# Designing a minibinder for general stress protein 26

The target is general stress protein 26 from Actinomycetes, and the starting binder has 72 residues.

Target sequence: MTTAPHEQTPTHDHAPAADDGPTREEALAKVRELLGDHHLAMLTTLDASGALVSRPMGVQDAGFDGDLWFFTTTGSHKVAEIRAGSPANASFAGSSSWLSLSGTAEVLQDRARIEELWNPVAAAWFPDGPSTPELCLVRLRAESAEYWDSPGGRVATVLSLVKSTVTGQAYDGGENATVDL

Starting binder: MTRRDIREVIFQYLAMFDDINRDRLLRQLRYIERNMPPEDLGGIEALIAEVENSDDPDAMYEALRNYYRSLR

Structure prediction before any mutation:
């Protein structure tokens, strides 16, 4: 008979004294610290066939508040995928830190936000300026972060960036925490 | 515009290459050329000529990647 192995380990609540990890503000501050080391992300989406596809994207400096911003064009494959409902991930690899942000994405042509984010790299991309008709922003609303960075070594830590009513998993396969954004 | 800014721009062009046609790429490369010191143009004129003279997207991609690597 091939049924009913006892391989569930549902217990995530290990000790009542724990604060369940960092506050949202602490998690955001940690992500800001990690982003300060990274200017380029691999942005991953699902294509029409259901395959994961990734490309490097420049992260725009907006002071991380849970969102990442990328300039792109309305005709791009990634924009079509996001408009079709693809989730998104942005991953960053540095010399001593790694960060993975997962969440939902949307496409915006908000003139005020485009002007706010405008910079010399964007100007080279779009020499006709911030009013370029095909110019748009991708907003990644980060819902969770996983990172590898700790004092004295490289340690995996997962932060949940979603406002939490969810019990944590008591995994000790690395120093991981989930961060709600 | 700095050499690091240009290297970053070229890297981003490689990432978005499926969005880019020849005429748009040429406008972008000429913008870079106008905004660099002349002594830092390092092969950009050859890249522009390759893009102008080719209808092959793979050749344009390769030229762009080679230029990117030359900016180290």
């Amino acid at each position: 008979m091939t049924t009913a192995p006892h391989e569930q380990t549902p217990t995530h609540d290990h000790a009542p004294a724990a604060d369940d990890g960092p506050t949202r503000e602490e998690a955001l501050a940690k992500v800001r610290e990690l982003l300060g080391d990274h200017h380029l992300a691999m942005l991953t989406t699902l294509d029409a066939s259901g395959a994961l596809v990734s490309r490097p994207m420049g992260v725009q400096d907006a002071g991380f508040d849970g969102d990442l911003w990328f300039f792109t064009t309305t005709g791009s494959h990634k924009v079509a995928e996001i408009r079709a409902g693809s989730p998104a991930n942005a991953s960053f690899a540095g010399s001593s830190s790694w960060l993975s942000l997962s969440g939902t994405a949307e496409v915006l042509q908000d003139r005020a936000r485009i002007e706010e984010l405008w910079n010399p790299v964007a100007a080279a991309w779009f020499p006709d300026g911030p009013s370029t008709p095909e110019l748009c922003l991708v907003r990644l609303r980060a819902e969770s972060a996983e990172y590898w960075d700790s004092p004295g070594g490289r340690v995996a830590t997962v932060l949940s960036l979603v406002k939490s009513t969810v019990t944590g998993q008591a995994y000790d396969g690395g120093e991981n925490a989930t961060v709600d954004l | 515009m700095t050499r690091r800014d240009i290297r970053e721009v070229i890297f981003q062009y490689l990432a978005m290459f499926d969005d880019i046609n020849r005429d748009r790429l040429l406008r972008q490369l000429r913008y870079i050329e106008r905004n660099m010191p002349p002594e830092d143009l390092g092969g950009i004129e050859a890249l522009i000529a390759e893009v102008e003279n080719s209808d092959d997207p793979d050749a344009m991609y390769e030229a762009l990647r080679n230029y990117y690597r030359s900016l180290r």

The target's site combines a helical stretch (Pro120, Val121, Ala123, Ala124, Trp125), strand residues (Leu40, Pro56, Met57, Gly58) and loop residues (Asp37, His39, Val59, Phe126, Pro127).

Nothing here is measured: every structure and outcome is a model's prediction. Each trial makes replacements in the incumbent, the best binder so far, beginning with a design that has no reliably predicted pose.

## Trial 1

Problem: If built, would a variant with Asp18 to Glu, in the binder's first helix, outbind the incumbent?

Solution: Probably not; it is predicted to fall short. The side chain lengthens and keeps its charge, but neither version docks convincingly, so contacts offer no explanation.

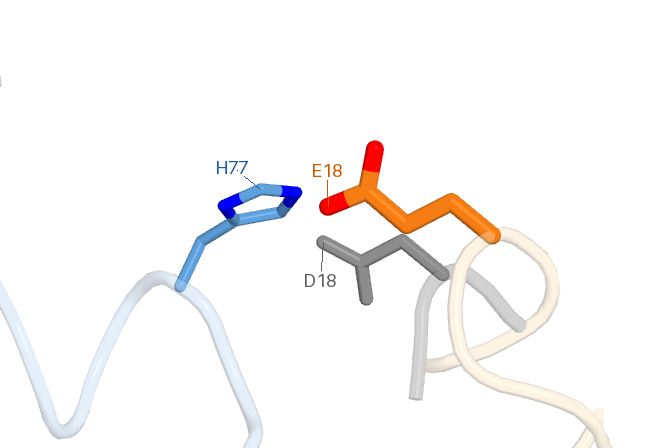
Asp18 to Glu with the target's His77, showing the old side chain in gray, the new in orange and the target residue in blue. In every panel, a dashed line is a polar contact in that particular model; the description keeps to bonds found in a majority of the models.

## Trial 2

Problem: With Met16 to Arg in the first helix and Tyr31 to Trp in the second, does the binder hold on more tightly?

Solution: Seemingly not; its modelled grip loosens. The pose remains uncertain, and the added charge cannot be judged separately from the larger ring.

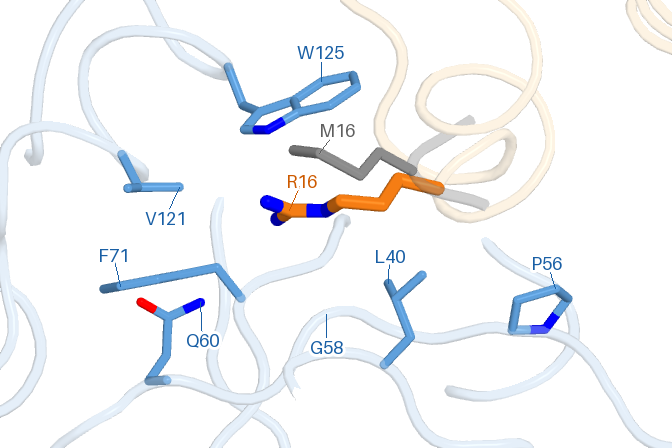
Met16 to Arg, with the old binder laid onto the new pose, among target residues including Leu40, Pro56 and Trp125.

## Trial 3

Problem: Before I order Ile20 to Ser, in a loop, with Arg24 to Asn, in the second helix, does the pair hurt binding?

Solution: Yes, predicted binding suffers. Small polar groups replace a hydrophobic and a charged side chain, but without a dependable pose the cause is unclear.

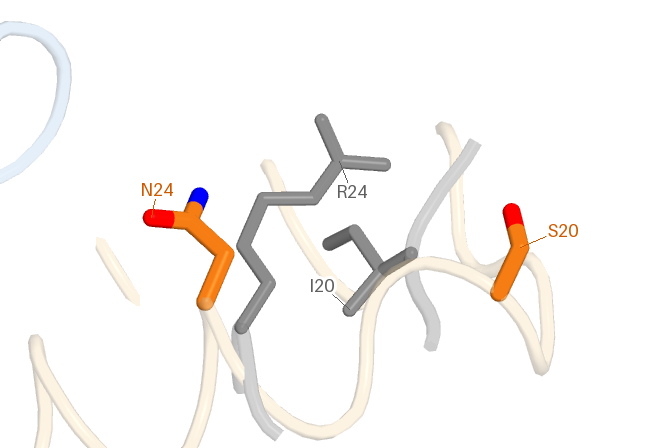
Ile20 to Ser and Arg24 to Asn, with the old binder laid onto the new pose and no target residue close enough to draw.

## Trial 4

Problem: My colleague thinks Tyr13 to Phe, in the first helix, weakens binding. Is that true?

Solution: No, it is predicted to bind far more strongly. A credible pose emerges, with Phe13 against the target's Trp125. Only a hydroxyl is removed, which suggests that this polar group is costly to bury here. The variant becomes the incumbent.

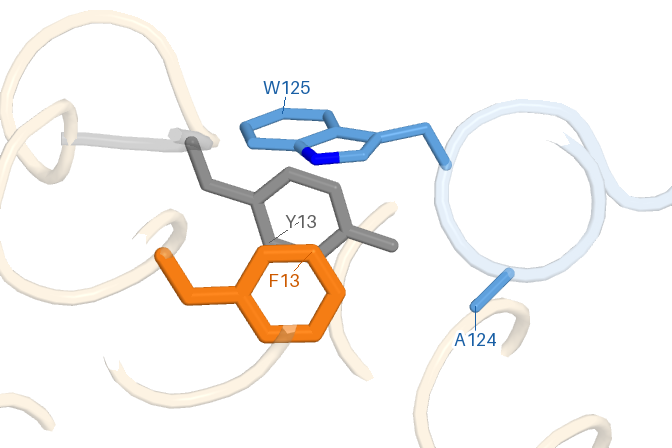
Tyr13 to Phe beside the target's Ala124 and Trp125.

## Trial 5

Problem: Would Glu8 to Ile with Val9 to Ala, both in the first helix, beat the incumbent?

Solution: Most likely yes, the model predicts. Ile8 rests against the target's His39 and Val121, as Glu8 did, but without a charge. Ala9 only grazes the target's Val121 and Ala124, where Val9 packed.

The binder's Gln12 gains a hydrogen bond to the target's His39 backbone, while Met1 reaches the target's Pro120 and Phe13 its Ala124. The binder's Ala15 leaves the target's Pro56. The helix may be settling more snugly, though neither replacement can be credited alone. Both carry forward.

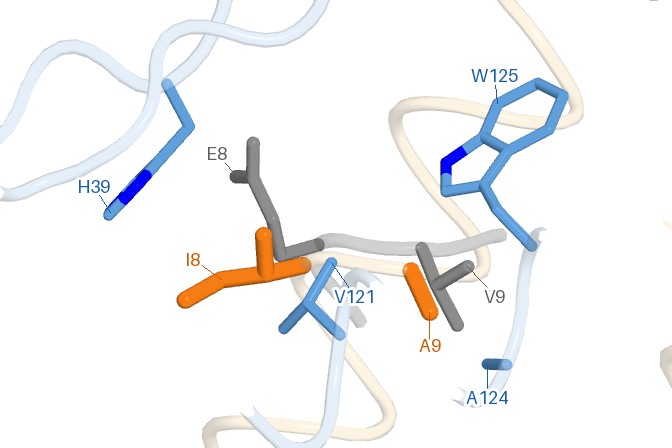
Glu8 to Ile and Val9 to Ala with the target's His39, Val121, Ala124 and Trp125.

## Trial 6

Problem: Does Gln12 to Ser, in the first helix, tighten the binder's hold?

Solution: Seemingly not; the computed hold weakens. Gln12 hydrogen-bonds to the target's His39 backbone and Trp125, and packs against Leu40 and Trp125. Serine keeps only the Trp125 contacts, apparently too short to span the site. Neighbouring contacts shift too, with the binder's Met16 losing the target's Pro56 and Met57.

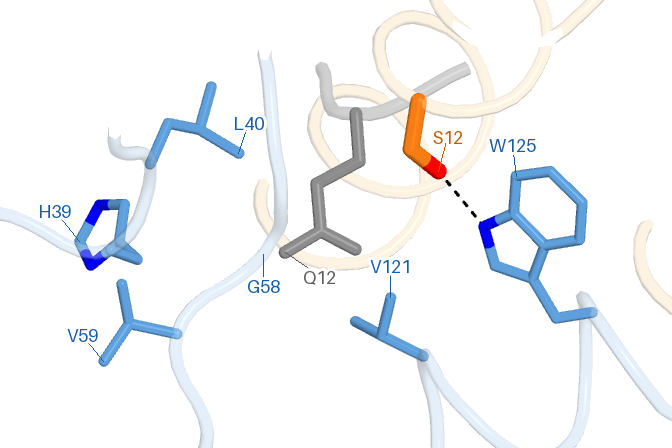
Gln12 to Ser among target residues including His39, Leu40 and Trp125.

## Trial 7

Problem: Before Tyr31 to Glu goes on the order sheet, does this second-helix replacement harm binding?

Solution: Yes, predicted binding drops steeply. Tyrosine covers the target's Ala123, Ala124 and Pro127, whereas glutamate touches only Pro127. A carboxylate is probably a poor substitute for a broad ring on this nonpolar patch.

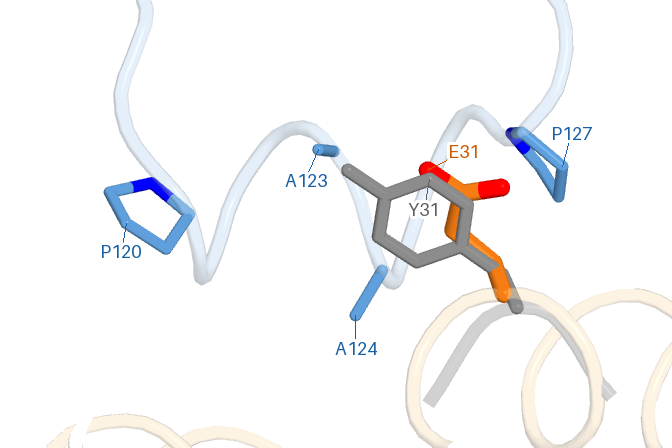
Tyr31 to Glu with the target's Pro120, Ala123, Ala124 and Pro127.

## Trial 8

Problem: Is my colleague right that Phe13 to Ile binds more poorly than the incumbent?

Solution: Yes, it is predicted to bind far more poorly. Isoleucine still meets the target's Trp125 but loses Ala124. Being hydrophobic is apparently not enough; together with the tyrosine result, this suggests a preference for a flat ring without a polar tip.

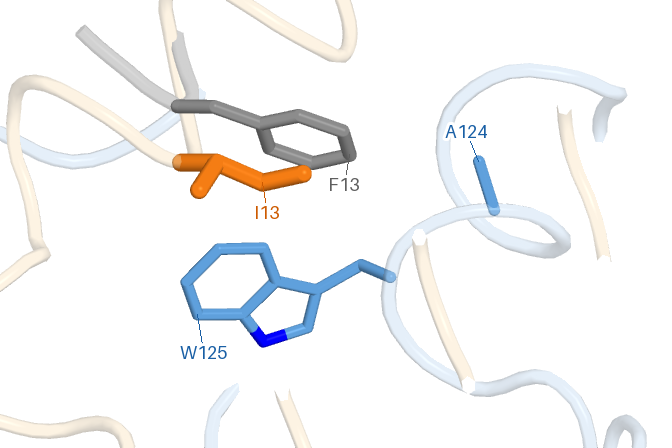
Phe13 to Ile beside the target's Ala124 and Trp125.

## Trial 9

Problem: Would a binder with Gln12 to Tyr and, in the second helix, Arg27 to His outdo the incumbent?

Solution: Probably not; it is expected to bind less well. Tyr12 keeps the bond to the target's His39 backbone and adds packing on Gly58 and Val121, but loses the hydrogen bond to Trp125. His27 trades arginine's salt bridge with the target's Asp128 for a hydrogen bond, and touches Pro127. Either replacement could be responsible, although both serine and tyrosine at position 12 give up one of glutamine's bonds.

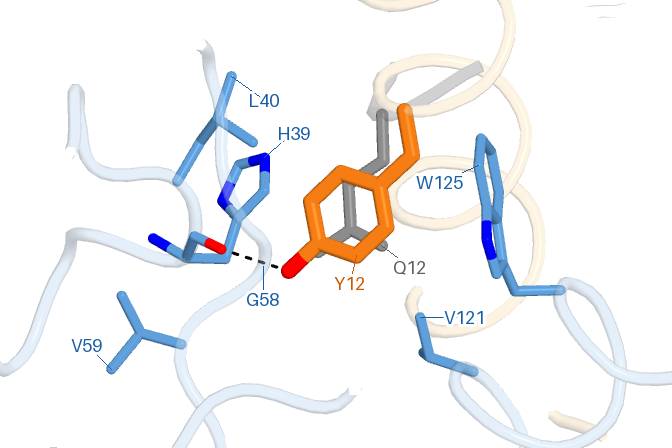
Gln12 to Tyr among target residues including His39, Gly58, Val121 and Trp125.

## Trial 10

Problem: Do Asp5 to Ile, in the first helix, and Tyr31 to Ile give a firmer grip?

Solution: Seemingly not; the modelled grip loosens greatly. Asp5 lay against the target's Pro120, and Tyr31 across its Ala123, Ala124 and Pro127, but now no trustworthy pose remains. Losing the ring may matter, as with glutamate, though this trial cannot separate the replacements.

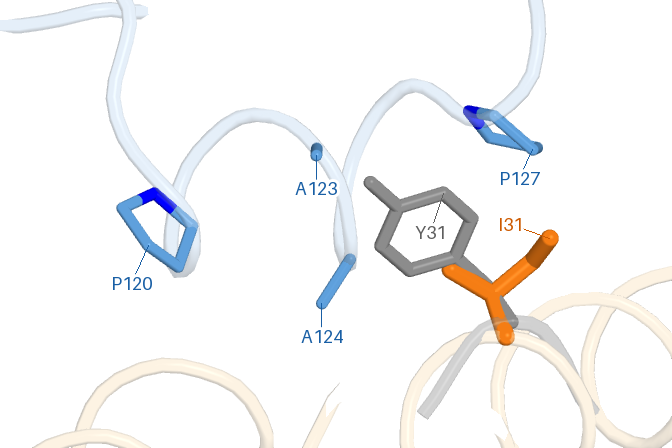
Tyr31 to Ile with the target's Pro120, Ala123, Ala124 and Pro127.

## Trial 11

Problem: If I order Met16 to Phe, does binding suffer?

Solution: Yes, severely, according to the prediction. Methionine touches the target's Pro56, Met57 and Trp125, while phenylalanine loses Met57. A flexible chain may fit between the strand and the tryptophan in a way that a rigid ring cannot.

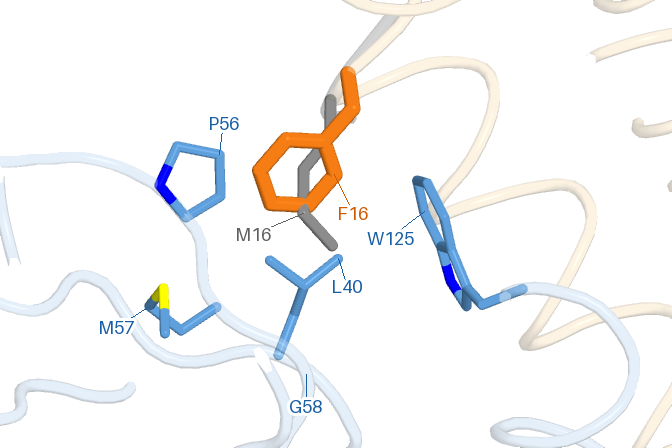
Met16 to Phe among target residues including Pro56, Met57 and Trp125.

## Trial 12

Problem: My colleague expects Ile8 to Tyr to bind more weakly than the incumbent. What is your opinion?

Solution: The prediction agrees, and the gap is large. Tyr8 retains packing on the target's His39 and Val121 and forms its own hydrogen bond to the His39 backbone. However, the binder's Gln12 loses its bond to that backbone and its contact with the target's Leu40. The bulky ring seems to displace a useful neighbour.

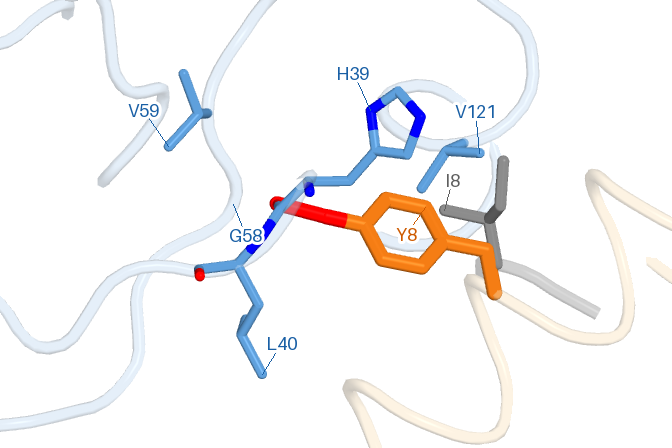
Ile8 to Tyr among target residues including His39, Leu40 and Val121.

## Trial 13

Problem: Were the Ile8 to Met variant built, would it surpass the incumbent?

Solution: Probably not; its predicted binding is weaker. Methionine also meets the target's His39 and Val121, yet the binder's Gln12 again loses its bond to the His39 backbone. That bond is likewise absent with glutamate or tyrosine here, so compact isoleucine may best leave room for it.

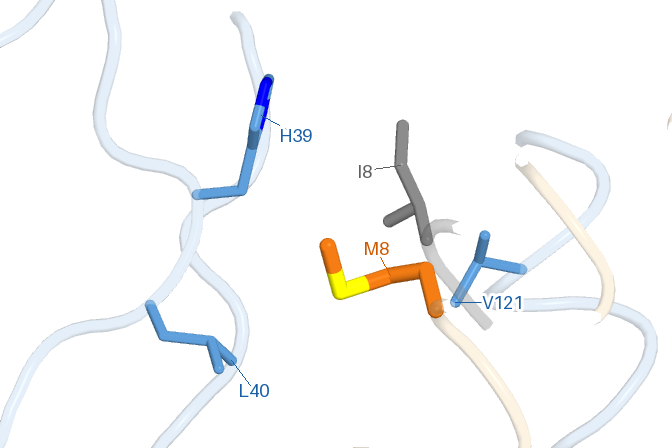
Ile8 to Met with the target's His39, Leu40 and Val121.

## Trial 14

Problem: Does Phe11 to Lys, in the first helix, make the binder cling more tightly?

Solution: Seemingly yes; predicted binding improves, and this variant becomes the incumbent. Both side chains pack against the target's Leu40, so the contacts do not explain the gain. Perhaps lysine's hydrocarbon stem supplies the packing while its charged tip faces water.

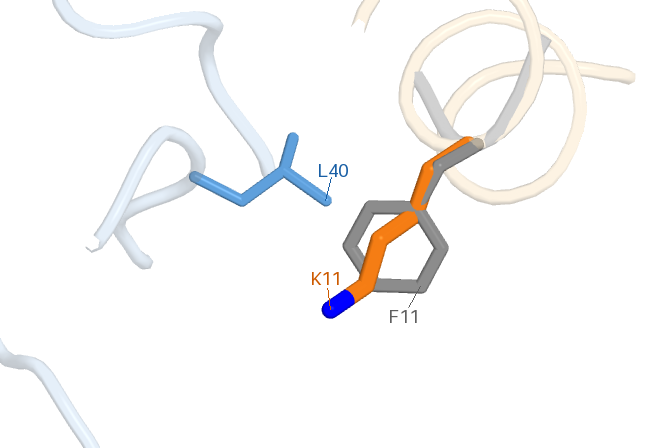
Phe11 to Lys beside the target's Leu40.

## Trial 15

Problem: Before I order Ala46 to Arg, in the third helix, does it cost any binding?

Solution: No, it is predicted to be essentially neutral. Neither side chain makes lasting contact with the target, which probably explains the indifference. Ala46 stays.

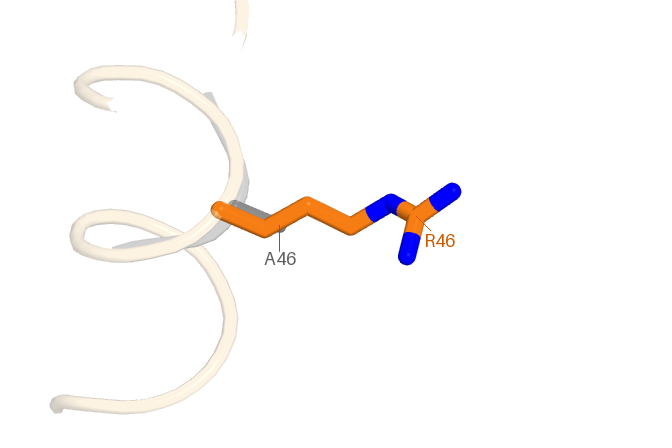
Ala46 to Arg, with no target residue close enough to draw.

## The resulting design

The best design comes from trial 14 and carries Glu8 to Ile, Val9 to Ala, Phe11 to Lys and Tyr13 to Phe. It is predicted to bind far better than the start, through a confidently modelled interface.

Final binder: MTRRDIRIAIKQFLAMFDDINRDRLLRQLRYIERNMPPEDLGGIEALIAEVENSDDPDAMYEALRNYYRSLR

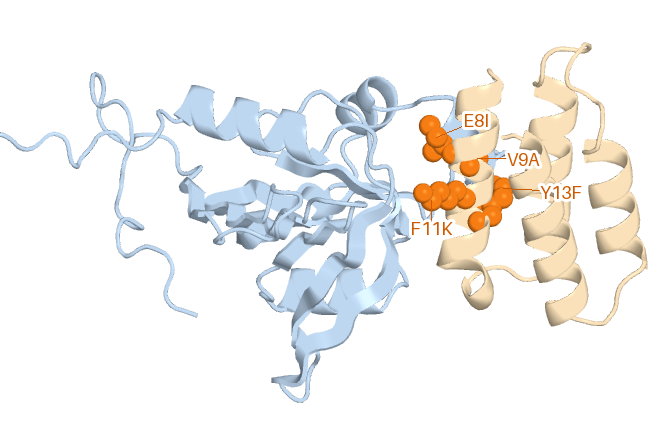
The final complex, with the target pale blue, the binder pale orange and side chains that differ from the start as orange spheres.

## What this target wants

The predictions favor a binder that surrounds the target's Trp125. The first helix supplies a nonpolar aromatic ring at Phe13, a flexible hydrophobic chain at Met16, and Gln12, whose amide links Trp125 to the target's His39 backbone. Compact Ile8, carried with small Ala9, lies against the target's His39 and Val121, while lysine is preferred to phenylalanine at position 11.

On the second helix, Tyr31 spreads its ring over the target's Ala123, Ala124 and Pro127. Two contacts untested by replacement also feature: the binder's Gln28 hydrogen-bonds to the target's Trp125 backbone, and its Arg4 forms a salt bridge with the target's Asp37.

The predictions argue against longer or bulkier side chains at binder position 8, shortening Gln12, tyrosine or isoleucine at 13, phenylalanine at 16 and glutamate at 31. They favor replacements that preserve their neighbours' hydrogen bonds and packing.